Q: The target is a putative toxin-antitoxin system antitoxin component of the TIGR02293 family, from Pseudomonas, possibly just one domain of it.

Its sequence is: MSTRKHVPSDKHPPHSAHGTAGADFWLLAHQLTQHSEAERLANIQAGLAAKWVRAIKDAFKLGGDDLQALLNMSTSTLERRQHQQRPLDPVASERVDRLAMVAIHALQLLETPEQASVWMCTVNPALGQQMPFQMCETDIGARQTHRVLAALSYGAPA

The starting design is a 64-residue minibinder: MRSRIAELFRIYLAAIEEVEERARNNGDITKEDLERSLRRAWEAFAESVREAVEEERAQELREQ

The two are predicted to dock like this:
């Protein structure tokens, strides 16, 4: 007996973006790419919404130490701010913005949010044995990560 | 082209899992050996991607 919940996904790859763990992150990141640089700067200065923290946790299989390093806050502080619905400070917001841009670039190459999330959390020898996620703590690290992705997309040697 | 790169990435992930499992099961494998093996896996993946991109460009030129 089949129910309407058994919508078959034939041999197709997983449906694009929807229905995956961390879908909120990928939606938020996509929306961020629709903003001008001036709008992104204003968003960073005002502070990104606390909901980004949960979205990142759901999208990336990381230990708490990695998320704390990205945002420069302990897990308990992040949970308290999320409960209080306080926006992220501008430094954390800029790091989230960089993460989102790198993640979307990875998605463009790897096709699905699931593969992009895995790549972001896989130690990469081209990045000095760091994860792409870790590289987003700095502008230089994010730029290096974008260059790795571009080299893969366009066949340029590193 | 993106489906080919996605397939190559899956092959890469399988390769690094095999390398890591071998290191877990063999205490003689040093951290340096593990890192070297992981680097080789990345380089093979990157080369395969470059070849796929080059073939697609060549195919596009032929179709013009």
């Amino acid at each position: 007996m089949s129910t309407r919940k058994h919508v078959p996904s034939d041999k197709h790859p997983p449906h694009s973006a929807h229905g995956t763990a961390g879908a909120d992150f990928w939606l938020l990141a996509h929306q961020l790419t629709q903003h001008s640089e001036a709008e992104r700067l204003a968003n960073i200065q005002a502070g990104l919404a606390a909901k980004w923290v949960r979205a990142i946790k759901d999208a990336f299989k990381l230990g708490g130490d990695d998320l704390q390093a990205l945002l420069n806050m302990s897990t308990s502080t992040l949970e308290r701010r999320q409960h209080q619905q306080r926006p992220l400070d501008p430094v954390a917001s800029e790091r989230v913005d960089r993460l989102a841009m790198v993640a979307i670039h990875a998605l463009q190459l790897l096709e699905t949010p699931e593969q992009a999330s895995v790549w972001m959390c896989t130690v990469n020898p081209a990045l000095g044995q760091q994860m792409p996620f870790q590289m987003c703590e700095t502008d230089i690290g994010a730029r290096q990560t974008h260059r790795v992705l571009a080299a893969l997309s366009y066949g340029a040697p590193a | 082209m993106r489906s080919r790169i996605a397939e190559l990435f899956r092959i890469y992930l399988a390769a690094i899992e095999e390398v890591e499992e071998r290191a877990r099961n063999n205490g003689d494998i040093t951290k340096e050996d593990l890192e070297r093996s992981l680097r080789r896996a990345w380089e093979a993946f990157a080369e395969s991607v470059r070849e796929a991109v080059e073939e697609e460009r060549a195919q596009e030129l032929r179709e013009q």

How does it sit on the target?

A: All the structures here, and all the effects of mutations on binding, are computed rather than measured. The binder uses two helices. From the first, Ile5, Ala6, Phe9, Arg10 and Leu13 meet a largely hydrophobic helical patch made of the target's Leu109, Leu110, Gln115, Val118 and Trp119. From the second, Arg39 and Trp42 lie against the target loop around Pro125, while Trp42, Phe45, Val49, Arg50, Val53 and Arg57 follow the target from Val148 to Gly155.

Q: What does Phe9→Ile do in the binder's first helix?

A: Predicted affinity decreases sharply. Phe9 nestles among the target's Leu110, Gln115, Val118 and Trp119, and with isoleucine there the binder cannot be placed reliably. Isoleucine is hydrophobic too, but shorter and branched, so it probably cannot fill the space that a broad ring does. The starting design remains the parent, the best design so far, on which the next variant is built.

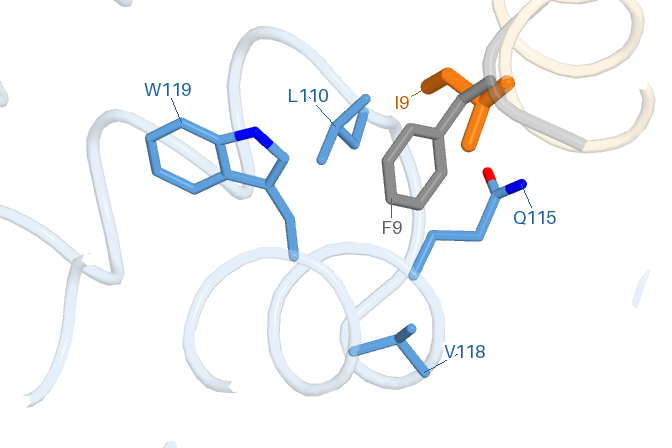
Phe9→Ile is laid onto the parent's pose, with the old side chain gray, the new one orange, and target residues Leu110, Gln115, Val118 and Trp119 blue. Throughout, dashed lines are the polar contacts of just the one model drawn; the text follows the consensus of the predictions, so the two can differ.

Q: And Tyr12→Met, a turn further along?

A: Computed binding goes down a long way, and the mutation is dropped. Tyr12 only grazes the target's Val123 and Pro125, yet the methionine variant has no dependable binding arrangement. Such light contacts don't explain so large a loss.

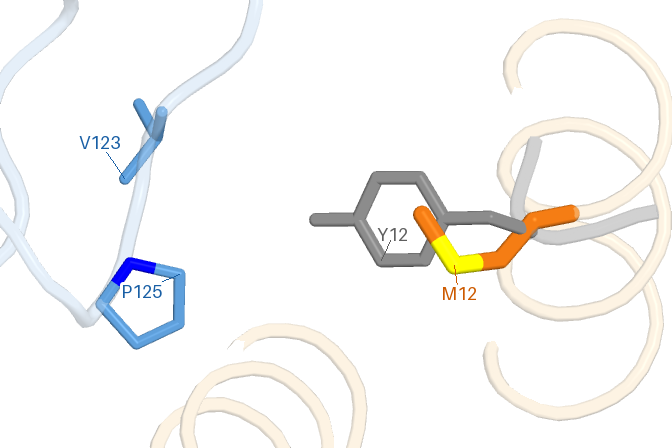
Tyr12→Met is overlaid on the parent's pose beside target residues Val123 and Pro125.

Q: What about Arg10→Tyr together with Leu13→Gly?

A: The pair is predicted to diminish binding greatly, so the parent stays. Binder Arg10 rests on target Gln115 and binder Leu13 on target Val118, while the variant's position is uncertain. Glycine removes a hydrophobic side chain and tends to destabilize helices, which is a plausible cause, but its effect can't be separated from the tyrosine's.

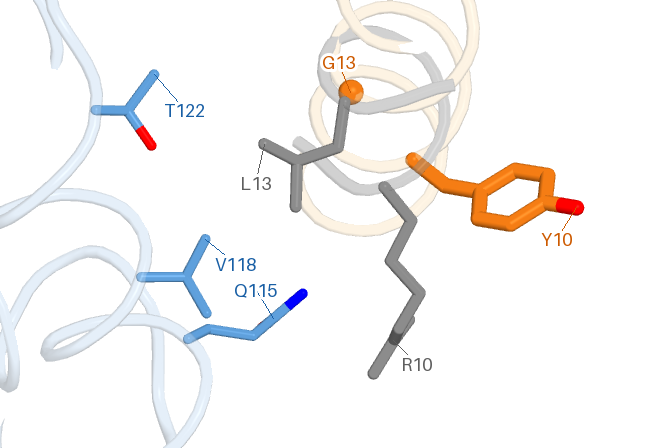
Arg10→Tyr and Leu13→Gly are laid onto the parent's pose, with target residues Gln115, Val118 and Thr122.

Q: How does Leu38→Met fare in the second helix?

A: Predicted affinity decreases, and leucine is retained. Either side chain just brushes the target's Pro125, so the contacts offer no clear reason. Leucine may support the binder's own fold better than the more flexible methionine.

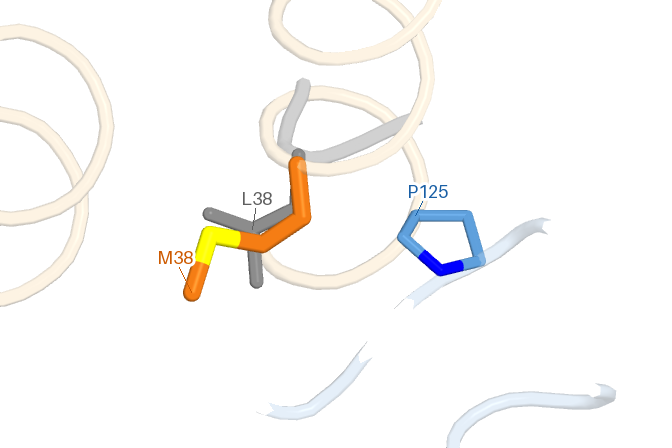
Leu38→Met is shown near target residue Pro125.

Q: Suppose Trp42→Tyr is combined with Arg57→Val?

A: Computed binding goes down steeply, and neither mutation is kept. Binder Trp42 spans the target's loop residues Asn124, Pro125 and Ala126 and its helical Val148 and Leu152. Binder Arg57 hydrogen-bonds to the backbone of target Tyr154. The variant yields no trustworthy complex. Tyrosine offers less ring surface, and valine's side chain cannot make that hydrogen bond, so either or both could be responsible.

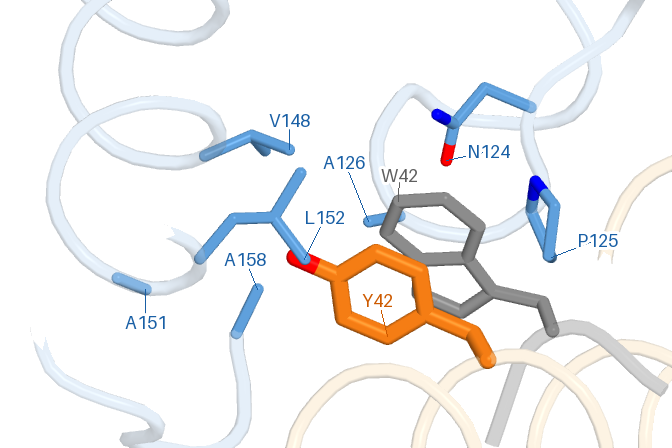
Trp42→Tyr is shown among target residues including Asn124, Pro125, Ala126, Val148 and Leu152.

Q: What happens with Ala6→Pro and Arg10→Thr?

A: Together they are predicted to boost binding, and this variant becomes the parent. Binder Pro6 keeps the backbone hydrogen bond that alanine makes to target Gln115 and adds contact with the target's Leu110 and Glu111. Binder Thr10 hydrogen-bonds to Gln115, where arginine simply leans against it. Proline is often tolerated near the start of a helix, where its ring can supply nonpolar surface, and threonine's hydroxyl suits a glutamine amide. Either mutation may contribute to the gain.

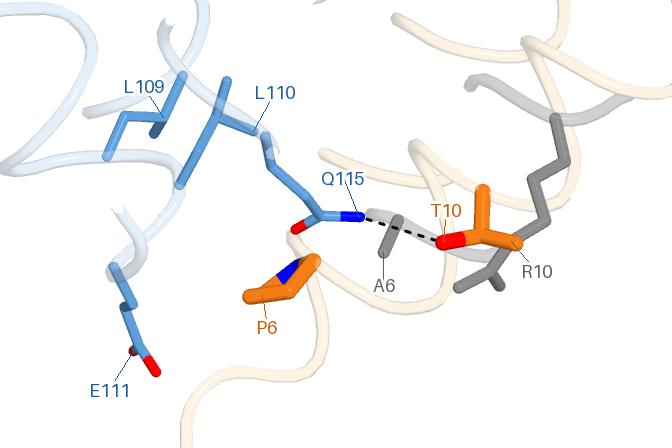
Ala6→Pro and Arg10→Thr are shown with target residues Leu109, Leu110, Glu111 and Gln115.

Q: On that parent, what does Ala46→Val do?

A: Predicted affinity increases. In the binder's second helix, Ala46 hardly reaches the target's Leu152, whereas valine settles against Ala158 at the end of the target chain. Its extra methyl groups probably cover nonpolar surface that alanine leaves open. Val46 is carried forward with Pro6 and Thr10 in the new parent.

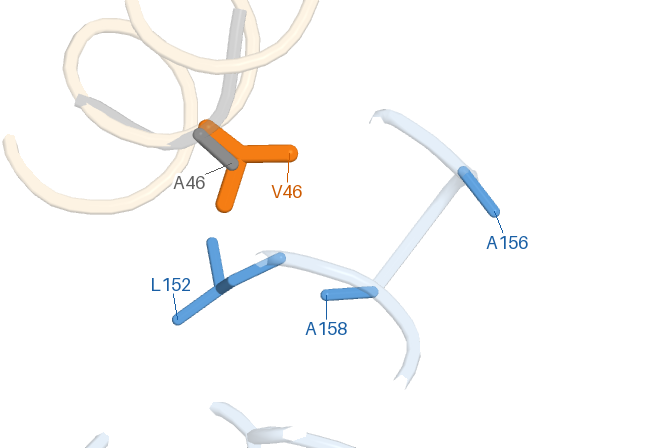
Ala46→Val is shown with target residues Leu152, Ala156 and Ala158.

Q: And Val49→Ile, one turn along?

A: Computed binding goes down, so Val49 stays. Both side chains sit against the target's Leu152, and the added carbon finds no new partner. The contacts don't reveal the cause, though the spot may be too snug for isoleucine.

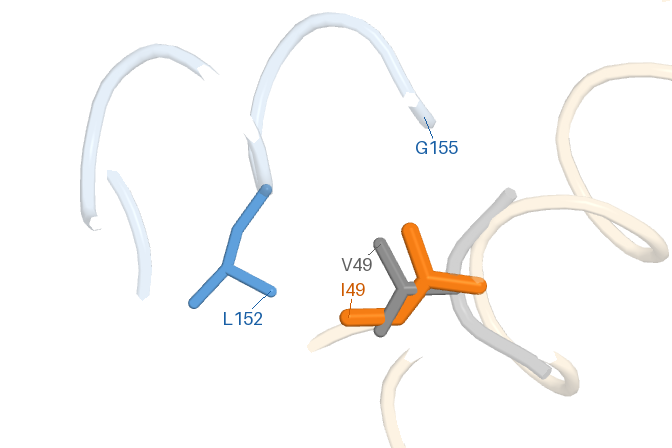
Val49→Ile is shown beside target residues Leu152 and Gly155.

Q: What comes of Pro6→Ala with Arg39→Gln?

A: This combination is predicted to diminish binding, and the parent is unchanged. Binder Ala6 holds the backbone hydrogen bond to target Gln115 but loses proline's contact with Leu110 and Glu111. In the parent, Arg39 lies against target Pro125 and hydrogen-bonds to its backbone, whereas glutamine only skims it. The binder's Arg2 gains contact with target Glu111, and its Ser3 a backbone hydrogen bond to the same residue, but these apparently don't compensate. This variant alone can't divide the loss between its mutations.

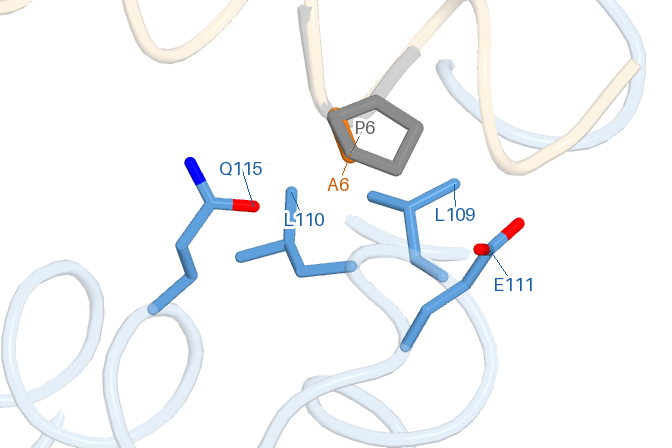
Pro6→Ala is shown with target residues Leu109, Leu110, Glu111 and Gln115.

Q: What about Arg2→Lys, in the binder's opening loop?

A: Predicted affinity is essentially unchanged. Neither residue makes lasting contact with the target here, and the positive charge is preserved. The parent keeps Arg2.

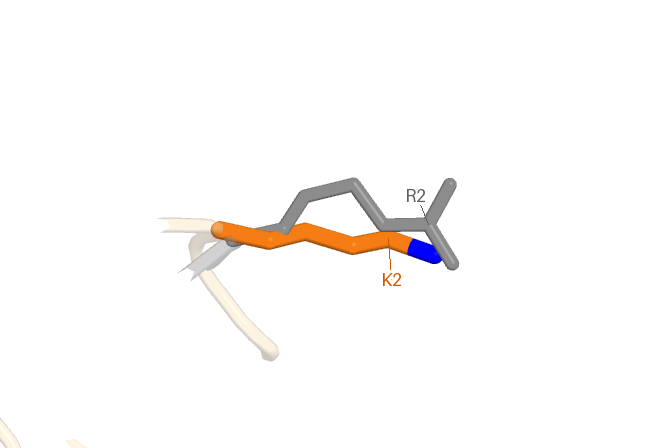
Arg2→Lys is shown with no target residue close enough to draw.

Q: And Gln59→Glu, toward the end of the second helix?

A: Computed binding stays about level, and the mutation isn't adopted. Neither side chain engages the target steadily, so the added negative charge probably faces solvent.

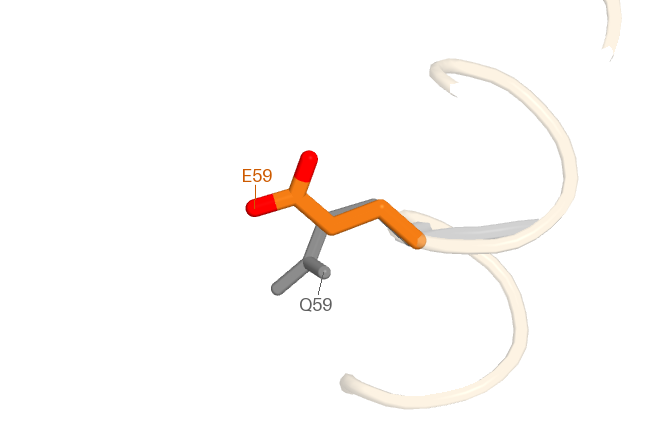
Gln59→Glu is shown without target residues, none being near enough to include.

Q: How do Glu32→Ala and Arg39→Gln do together?

A: They leave predicted affinity about where it is, and the parent stands. Binder position 32 has no persistent target contact with either residue. Gln39 again gives up the hydrogen bond and close contact with target Pro125. That suggests those interactions are dispensable, unless the alanine offsets their loss.

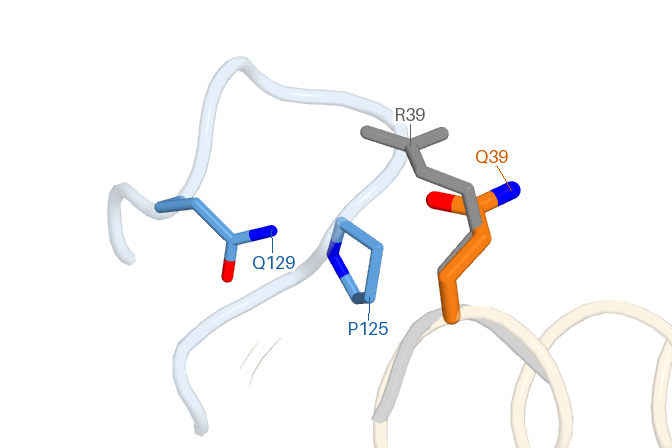
Arg39→Gln is shown with target residues Pro125 and Gln129.

Q: What is the effect of Phe9→Ala with Arg50→Gln?

A: Predicted affinity decreases drastically, and both are discarded. Alanine removes the ring that fits among the target's Leu110, Gln115, Val118 and Trp119, while glutamine replaces an arginine lying over target Gly155. No convincing docked structure emerges. Losing the ring would fit the isoleucine result at position 9, but Arg50→Gln may contribute too.

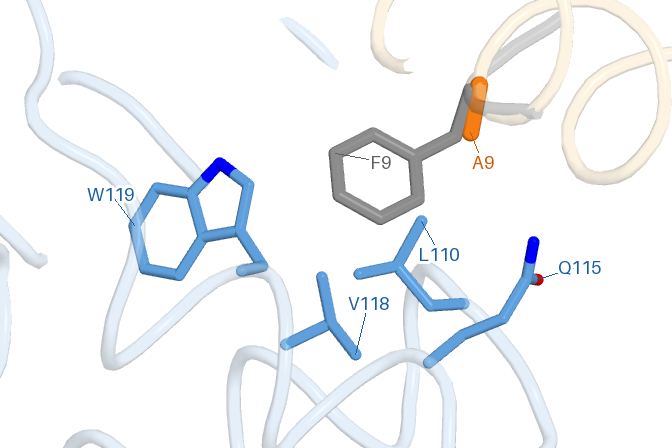
Phe9→Ala is laid onto the parent's pose among target residues Leu110, Gln115, Val118 and Trp119.

Q: And Ser3→Gly with Glu7→Ala?

A: Computed binding is much the same, so neither is carried forward. In the binder's opening loop, Ser3 makes only glancing contact with target Glu111, while glycine forms a backbone hydrogen bond to it. Binder position 7 has no steady partner either way, and binder Val46 gains contact with target Leu152. Extra contacts in a model need not add up to a better design.

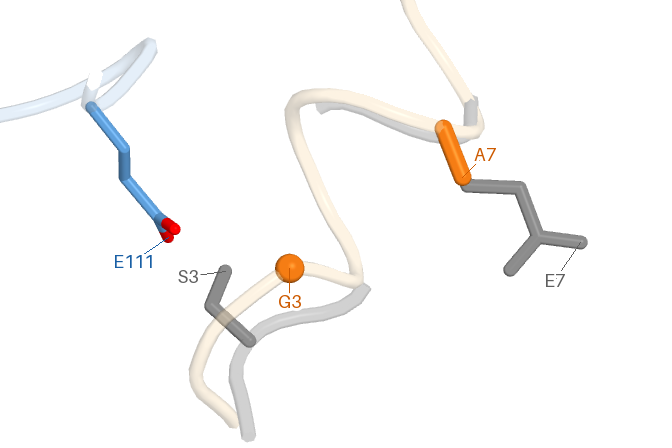
Ser3→Gly and Glu7→Ala are shown with target residue Glu111, the parent being laid onto the variant's pose.

Q: What does Phe9→Trp do?

A: Predicted affinity holds roughly steady. Tryptophan keeps contact with the target's Leu110 and Trp119, and trades Gln115 and Val118 for Thr122. Set beside the isoleucine and alanine variants, this suggests that the site wants a large aromatic ring but allows some freedom in its shape. With no clear gain, Phe9 stays.

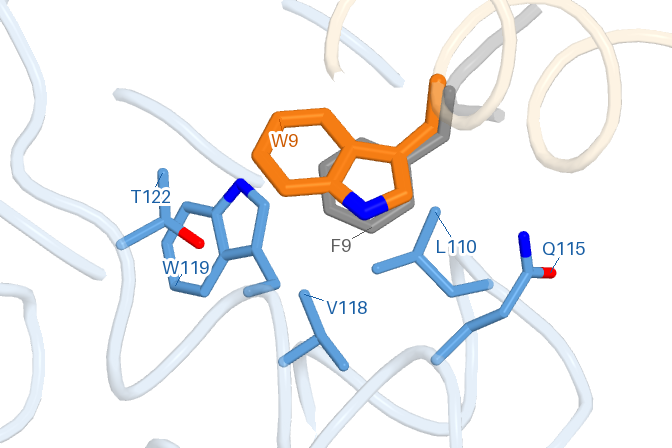
Phe9→Trp is shown with target residues Leu110, Gln115, Val118, Trp119 and Thr122.

Q: How about Tyr12→Phe?

A: It is predicted to diminish binding severely, and tyrosine stays. Removing just the hydroxyl leaves the binder without a reliable placement, despite Tyr12's faint contact with target Val123 and Pro125. Methionine also lacks that group, so the hydroxyl may matter, although the contacts don't show how.

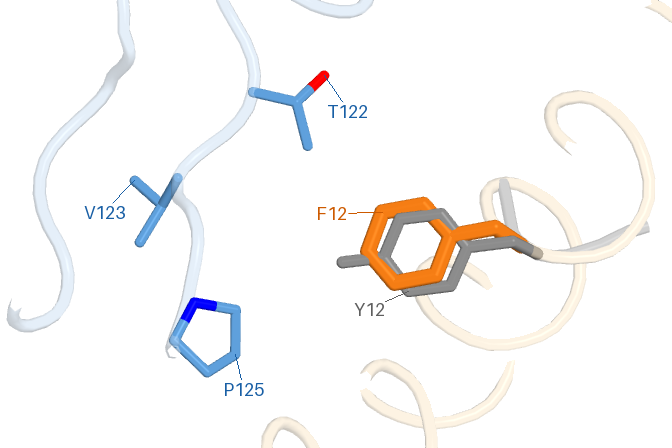
Tyr12→Phe is overlaid on the parent's pose near target residues Thr122, Val123 and Pro125.

Q: What happens with Phe45→Met in the second helix?

A: Computed binding goes down markedly, so the parent keeps Phe45. Its ring presses on the target's Leu152, whereas methionine holds no stable target contact and the binder shifts position. The rigid ring probably braces this helix against the target in a way that a flexible chain cannot.

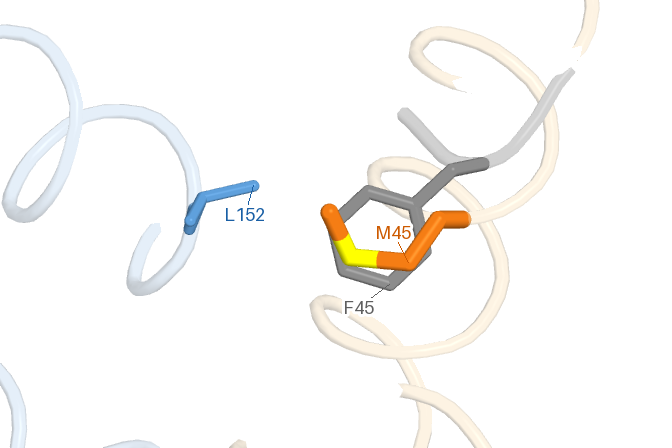
Phe45→Met is shown beside target residue Leu152.

Q: And Arg2→Lys combined with Arg39→Gln?

A: There is no appreciable change in predicted affinity, and the parent stays. Binder position 2 still lacks a steady partner, and Gln39 again loses arginine's hold on target Pro125. Since Arg2→Lys is neutral alone, Arg39→Gln appears close to neutral too. By inference, the earlier loss with Pro6→Ala and Arg39→Gln owes more to removing the proline.

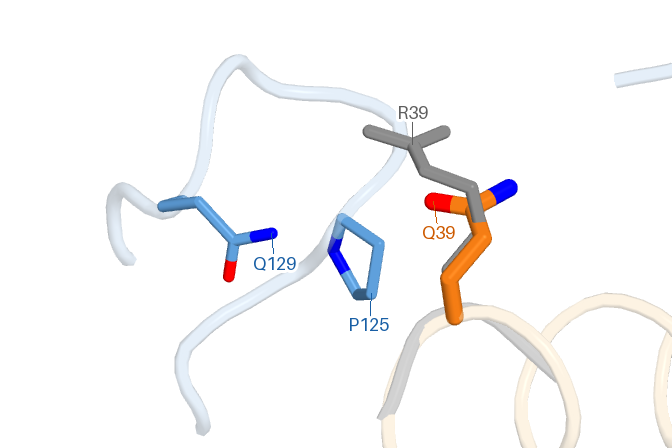
Arg39→Gln is shown next to target residues Pro125 and Gln129.

Q: Which design comes out best overall?

A: The one carrying Ala6→Pro, Arg10→Thr and Ala46→Val. Its predicted affinity is far higher than the starting design's, and its interface is modelled with confidence.

Its sequence is: MRSRIPELFTIYLAAIEEVEERARNNGDITKEDLERSLRRAWEAFVESVREAVEEERAQELREQ

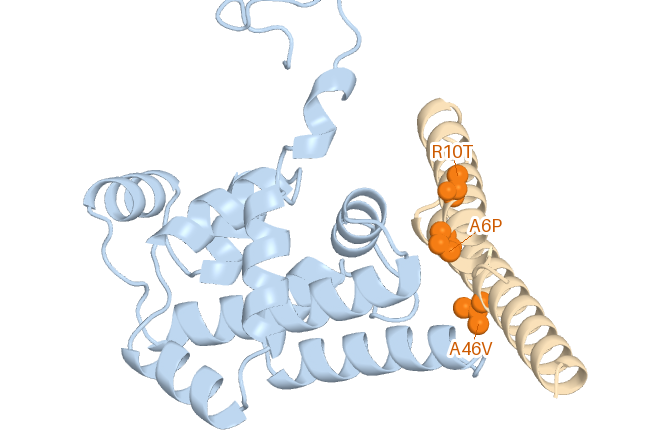
The whole final complex is shown with the target pale blue, the binder pale orange, and the side chains changed by Ala6→Pro, Arg10→Thr and Ala46→Val as orange spheres.

Q: So what does this target want from a binder?

A: The predictions favor a hydrophobic face built around aromatic rings, with hydrogen bonds at its edges. On the binder's first helix, that means phenylalanine or tryptophan at position 9, against the target's Leu110 and Trp119, and tyrosine at position 12. Pro6 and Thr10 are favored as a pair beside target Gln115. On the second helix, the predictions favor Phe45 and Val49 against target Leu152, with Val46 reaching target Ala158. The binder's Leu13, Trp42, Arg50 and Arg57 look worth keeping, though each is changed only alongside another mutation.

Binder positions 2, 3, 7, 32, 39 and 59 appear tolerant of the substitutions tried. The predictions argue against a smaller, nonaromatic residue at position 9, losing the hydroxyl at 12, methionine at 38 or 45, and isoleucine at 49.